User: Which part of the target, a putative pre-16S rRNA nuclease from the Bacteroidota/Chlorobiota group, does this 94-residue minibinder cover?

Target: MVLPLALVDARPRIAAVDVGRRRIGVAVTDPLRLFARAVGTFPAPVALAELRKIHEADGIETVVVGWPLTPEGTEGEAVARTKPFISRIRKALPGVEVQVQDERFSTKRAQQALIAHGVGRKKRRKAQGQVDAAAAAVILQDWLADQGEG

Starting binder: DEAEERLLAAFRRFRFDDRSLDEVFRRLSRPFEFAGVLLEVFFDGLDSYRTGAADADQVAERAAEAALRFARAQGSDDAIEFIVRLIDEVADRQ

Co-folded model of the target and the binder:
């Protein structure tokens, strides 16, 4: 059976994660890698299960991990927290590439977008998961732009 | 390219929202196979705008690119015209 060219050109997904203190924001690309969609925010074991589910259904080529450098560009406590999660990704998704992306301003950008769309300060605090998932989407979109993808 | 410019013009007028994209999906699914792939891209564009990953111009540009690739995969110039007309008609009702 010959599939349409668009389906033949469909590519494995790129996923991204934003490692927070208690939760992991997850985002994923569409089959054409034009947009980054926020999947949600999850406790670490659930985030790994979501990544495995996406990989099983659609394939993941790369997981992009936000790299939370300090404003000075150094590795602090947030990077130290992120490193063990990278190891867990590699274990959970053998053969999938893991890359890092500077994310120093992604959370602020995501918060400002939510404000622009009418999500108030009180709702933003309750919807911290939305901010974290939005930050993962910003990280992923920035990575795509850096690759010349979209 | 004239086709890309027409699609871009249509998508720049179009406001991405859930109801409108549902209608676009219903109408694309009748004449075209794999409309779900294109609509996945469009819904991800809406999400990207809401999260700040893409601005309105980027959403329109990338949606037009996706629509062009989808239309060309159908193997008919009629597909481009159908999509332009559909998007314009839905935009007119917004």

Advisor: It covers a hydrophobic target loop bearing Pro31, Leu32, Leu34 and Phe35, the adjoining strand from Ala36 to Ala38, and nearby helices, mainly using its own helices 3 and 4. All structures and outcomes here are computed, not measured. Each mutant is compared with the working design, the best one so far.

User: I'd welcome your opinion on whether alanine 63 to leucine pushes affinity up or down. This helix 4 residue grazes target Phe35.

Advisor: Down, by prediction. No reliable binding mode emerges, so the new contacts are unknown. The larger side chain may be hard to accommodate there.

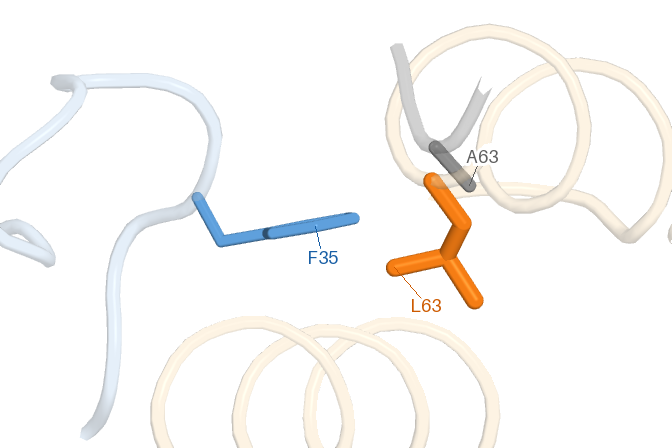
Alanine 63 to leucine beside target Phe35, with the old side chain gray, the new one orange and the target's residues blue. These views use one predicted model apiece and draw its polar contacts as dashes; the description keeps to bonds found in a majority of the models.

User: Glutamine 58 to arginine: good idea or bad for binding? It also brushes target Phe35 from helix 4.

Advisor: Bad idea; predicted binding drops sharply. The binder cannot be placed with confidence, and the slight original contact doesn't explain so large a loss.

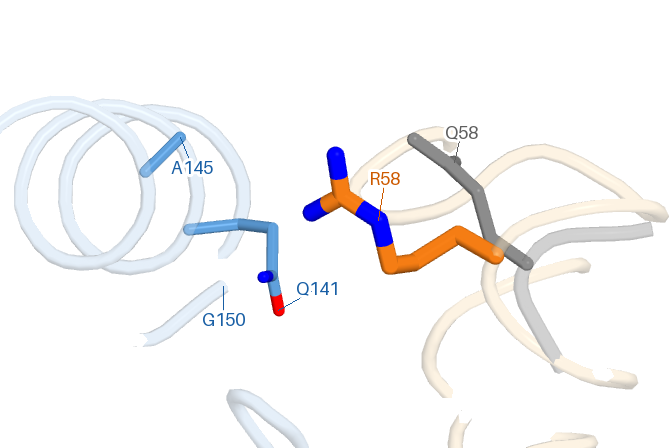
Glutamine 58 to arginine, with target Gln141, Ala145 and Gly150.

User: Any binding penalty from glutamate 40 to aspartate? On helix 3, it forms a salt bridge with target Arg13 and rests against Pro31.

Advisor: Yes, a predicted penalty, with no dependable pose. Aspartate keeps the charge but is one carbon shorter, so it may fall short of target Arg13.

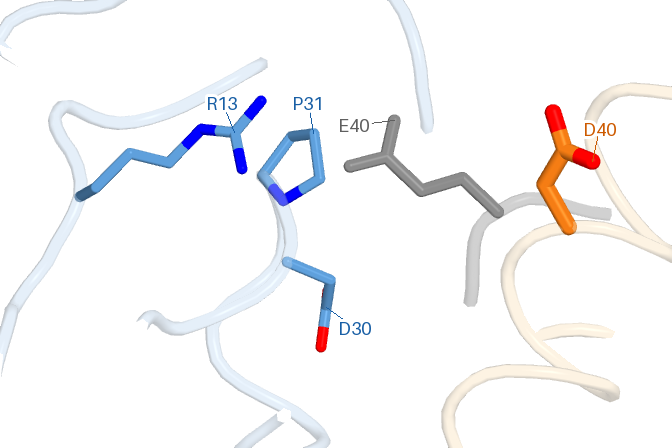
Glutamate 40 to aspartate, with target Arg13, Asp30 and Pro31.

User: Does alanine 66 to glycine push affinity up or down? It sits in helix 4, lightly touching target Leu32 and Leu34.

Advisor: Up, by prediction, and this becomes the working design. Gly66 keeps both light contacts. Binder Val37, Arg62 and Glu65 gain packing against target Val8, Gly150 and Leu34 respectively, while binder Phe34 leaves target Pro4. Glycine usually destabilizes a helix, but losing the methyl group may let this one settle better against the loop.

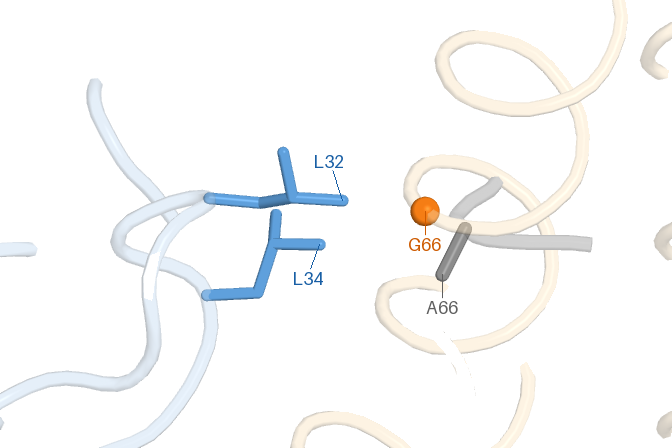
Alanine 66 to glycine, with target Leu32 and Leu34.

User: Phenylalanine 34 to aspartate, with glycine 66 to alanine: good idea or bad? Phe34, in a binder loop, now lies against target Leu3, Leu7 and Val8, and Gly66 skims target Leu32 and Leu34.

Advisor: Bad idea; modelled binding drops. The binder shifts, with Asp34 meeting target Pro4 and hydrogen bonding to the Leu5 backbone, while Ala66 keeps the light contacts. Binder Val37 trades target Val8 for Leu5, and binder Glu40 loses target Arg13 and Pro31. A charge probably suits that hydrophobic patch poorly, though the restored methyl may contribute.

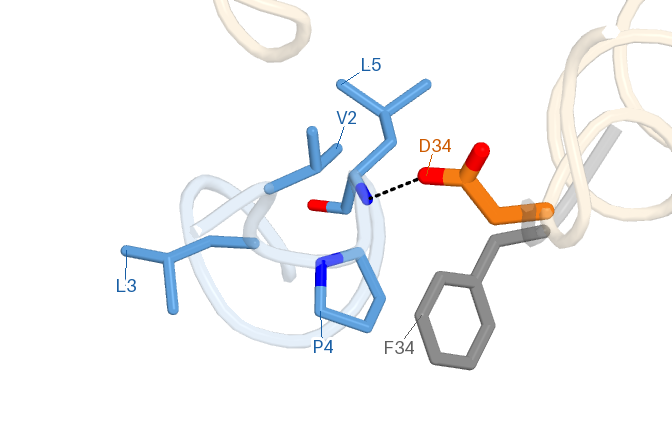
Phenylalanine 34 to aspartate, with the old binder laid onto the new pose near target Val2, Leu3, Pro4 and Leu5.

User: Any penalty from arginine 50 to glutamine plus arginine 62 to valine? Arg50, on helix 3, contacts target His117. Arg62, on helix 4, lies against target Leu34, Phe35, Gln141 and Gly150, hydrogen bonding to the Gly150 backbone.

Advisor: Yes, a large predicted penalty, and the placement becomes uncertain. Valine lacks arginine's reach and hydrogen-bonding side chain, a plausible cause, but neither change is tested alone.

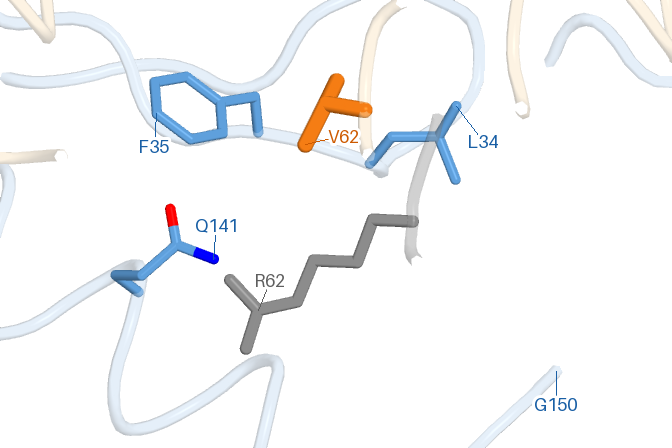
Arginine 62 to valine, with target Leu34, Phe35, Gln141 and Gly150.

User: Up or down for aspartate 44 to glutamate, tyrosine 49 to glycine and alanine 63 to glycine? On helix 3, Asp44 touches target Phe35 and forms a salt bridge with Arg37, close to the like-charged Asp30. Binder Tyr49 has packing and a backbone hydrogen bond with target His117, and binder Ala63 grazes target Phe35.

Advisor: Far down, by prediction, with no trustworthy complex to inspect. Two more glycines could loosen the helices and remove packing, but the three effects can't be separated.

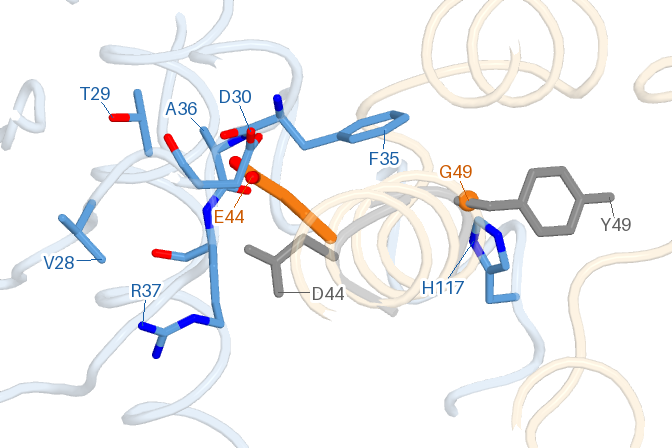
Aspartate 44 to glutamate and tyrosine 49 to glycine, laid onto the earlier pose near target Asp30, Phe35, Arg37 and His117.

User: Serine 20 to glycine with aspartate 47 to serine: good idea or bad? Ser20, on helix 2, has no consistent target contact, and Asp47, on helix 3, currently just brushes target Arg37 and Ala38.

Advisor: Good idea; predicted affinity rises, and both changes join the working design. Ser47 nestles against target Arg37 and hydrogen bonds to the Ala38 backbone, while Gly20 makes no lasting contact. A small polar side chain may fit this strand better, though the gain belongs to the pair.

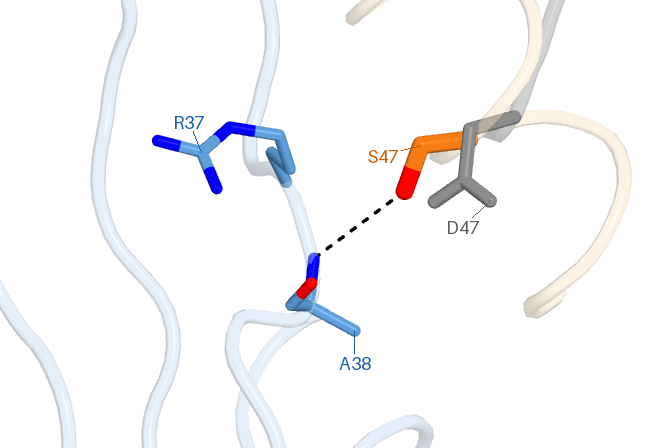
Aspartate 47 to serine, with target Arg37 and Ala38.

User: Any penalty from serine 48 to lysine and glutamine 58 to aspartate? Ser48, on helix 3, sits against target Phe35 and hydrogen bonds to the Ala36 backbone. Binder Gln58 only skims that phenylalanine.

Advisor: Yes, a heavy computed penalty, with no convincing pose. Lysine may be too long for serine's snug site, but position 58 has already proved sensitive alone, so either change could be responsible.

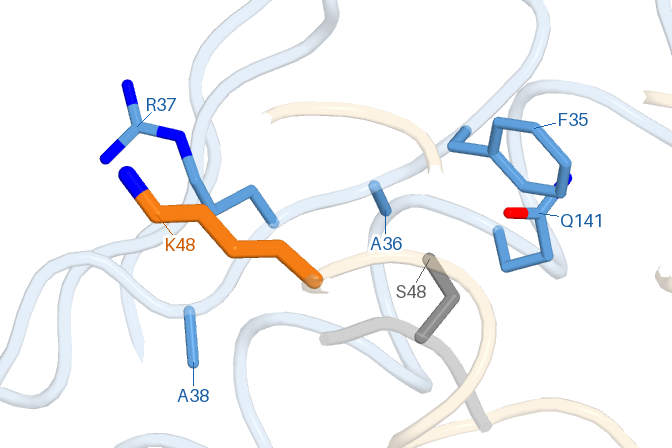
Serine 48 to lysine, laid onto the earlier pose near target Phe35, Ala36, Arg37, Ala38 and Gln141.

User: Which way does affinity go with arginine 62 to alanine and glutamine 74 to histidine? Arg62 still spans target Leu34, Phe35, Gln141 and Gly150, while Gln74, further along helix 4, grazes target Pro4.

Advisor: Far down, the predictions say, and the new contacts can't be read reliably. This again suggests that the long arginine matters, although the histidine may share the blame.

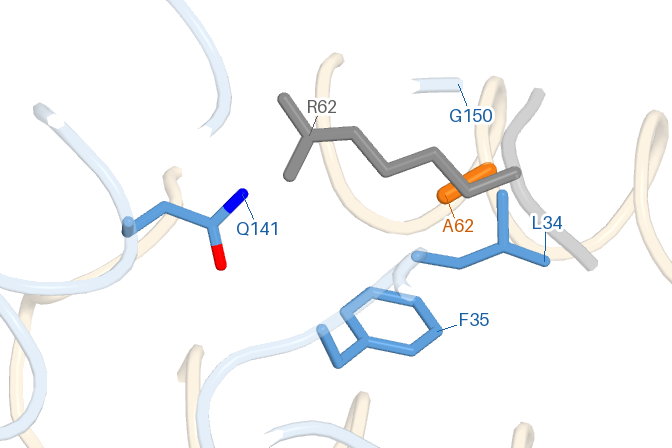
Arginine 62 to alanine, with target Leu34, Phe35, Gln141 and Gly150.

User: Glutamate 40 to aspartate on the present working design: good idea or bad? Glu40 still pairs with target Arg13 and touches Pro31.

Advisor: Bad idea; expected binding falls steeply. Asp40 holds no stable contact with the target. Binder Val37 loses target Pro31 and Leu32, and binder Ser47 loses target Arg37, although binder Asp44 gains target Phe35. The salt bridge apparently needs glutamate's length as well as its charge.

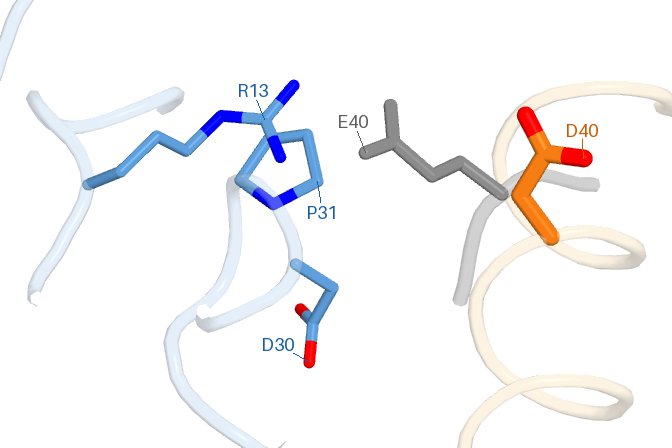
Glutamate 40 to aspartate, with target Arg13, Asp30 and Pro31.

User: Any penalty from serine 47 to aspartate, arginine 69 to alanine and arginine 93 to serine? Ser47 engages target Arg37 and Ala38, Arg69 on helix 4 leans on target Leu32, and Arg93 on helix 5 has no regular target partner.

Advisor: Yes, a large one in the predictions. Asp47 keeps the hydrogen bond to target Ala38 but loses the packing against Arg37. Neither Ala69 nor Ser93 holds a contact, and binder Val37 also loses target Leu32. Thinner packing around that leucine and the strand may together explain the drop.

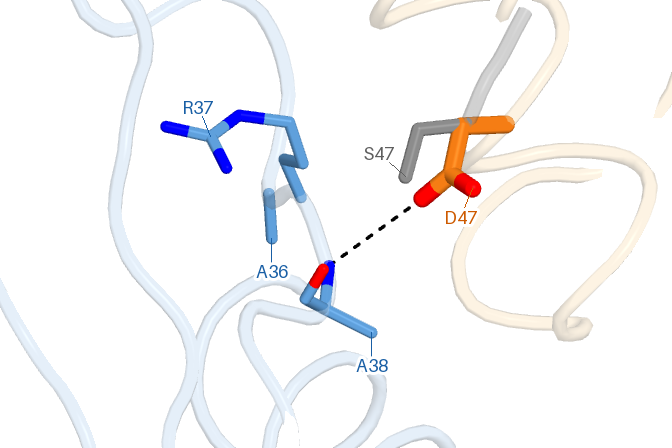
Serine 47 to aspartate, with target Ala36, Arg37 and Ala38.

User: Up or down for arginine 62 to valine, glutamate 65 to aspartate and arginine 69 to alanine? Along helix 4, the first reaches target Leu34, Phe35, Gln141 and Gly150, the second Leu34 and the third Leu32.

Advisor: Far down in predicted affinity, with no credible binding mode. Long charged side chains also offer hydrocarbon stems, and shortening all three probably uncovers the target's hydrophobic loop.

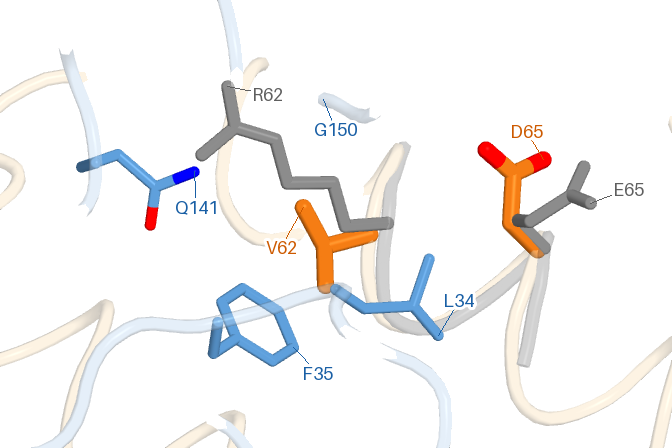
Arginine 62 to valine and glutamate 65 to aspartate, laid onto the earlier pose near target Leu34, Phe35, Gln141 and Gly150.

User: Aspartate 18 to serine, aspartate 44 to alanine and arginine 50 to leucine: good idea or bad? Asp18, on helix 2, has no persistent target contact. Asp44 forms its salt bridge with target Arg37 while pressing against Asp30, and binder Arg50 now only grazes target His117.

Advisor: Good idea; modelled affinity rises, and all three enter the working design. Ala44 rests against target Phe35, Leu50 brushes target Arg124, and Ser18 stays unengaged. Binder Val37 and Val41 lose target Leu32 and Leu34 respectively. Relieving repulsion from target Asp30 may outweigh the lost salt bridge, though no mutant isolates that change.

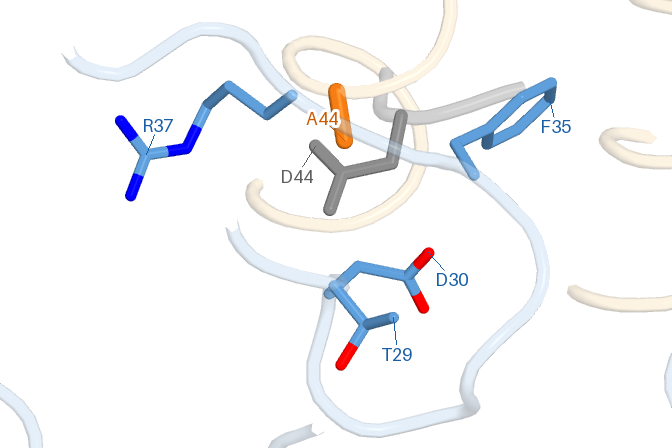
Aspartate 44 to alanine, with target Thr29, Asp30, Phe35 and Arg37.

User: Any penalty from glutamate 4 to arginine, alanine 63 to leucine and glycine 66 to alanine? Glu4, on helix 1, has no sustained target contact. Ala63 lightly touches target Phe35, as Gly66 does target Leu32 and Leu34.

Advisor: Yes, a large predicted penalty. Leu63 now presses against target Phe35, Ala66 keeps the light contacts, Arg4 finds no partner, and binder Arg62 gains packing with target Gly150. These contacts don't explain the loss, though it agrees with the earlier preference for alanine at 63 and glycine at 66.

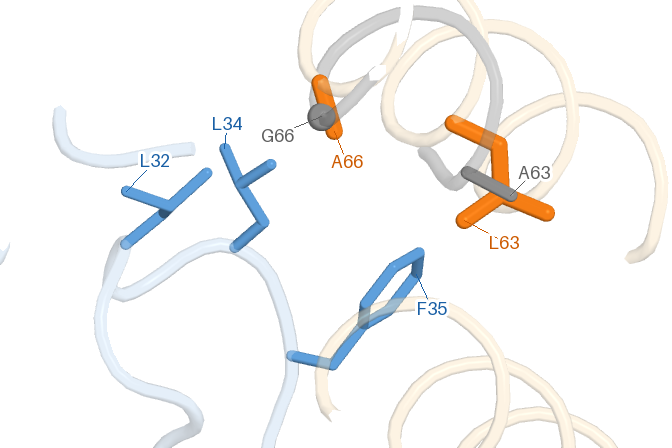
Glycine 66 to alanine and alanine 63 to leucine, with target Leu32, Leu34 and Phe35.

User: Which design comes out best, and what does this target want from a binder?

Advisor: The best carries aspartate 18 to serine, serine 20 to glycine, aspartate 44 to alanine, aspartate 47 to serine, arginine 50 to leucine and alanine 66 to glycine. It is predicted to bind far better than the starting design, with a confidently modelled interface.

Final binder: DEAEERLLAAFRRFRFDSRGLDEVFRRLSRPFEFAGVLLEVFFAGLSSYLTGAADADQVAERAAEGALRFARAQGSDDAIEFIVRLIDEVADRQ

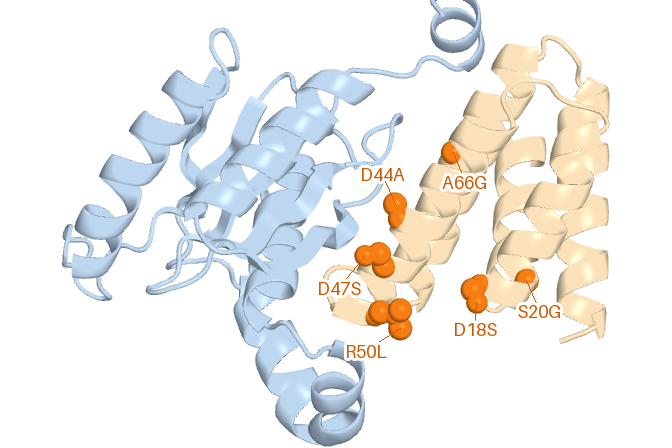
The whole final complex, with the target pale blue, the binder pale orange and the side chains that differ from the start as orange spheres.

The predictions favor covering the target's hydrophobic loop with compact binder residues, namely Val37, Val41, Ala44 and Val59, alongside the long side chains of Arg62, Glu65 and Arg69. Arg62 also hydrogen bonds to the backbone of target Gly150, and in the final design Arg69 forms a salt bridge with target Asp9.

Single changes give the firmest preferences on the binder: glutamate at 40 to reach target Arg13, glycine at 66, alanine over leucine at 63, and glutamine over arginine at 58. Combined changes suggest a hydrophobic residue at 34, small serines at 47 and 48 against the target strand, and a small neutral residue at 44 near target Asp30.

The predictions disfavor shortening the binder's long contact residues, adding bulk where its helices approach the target loop, and placing negative charge beside target Asp30 or the hydrophobic patch at the target's N-terminus.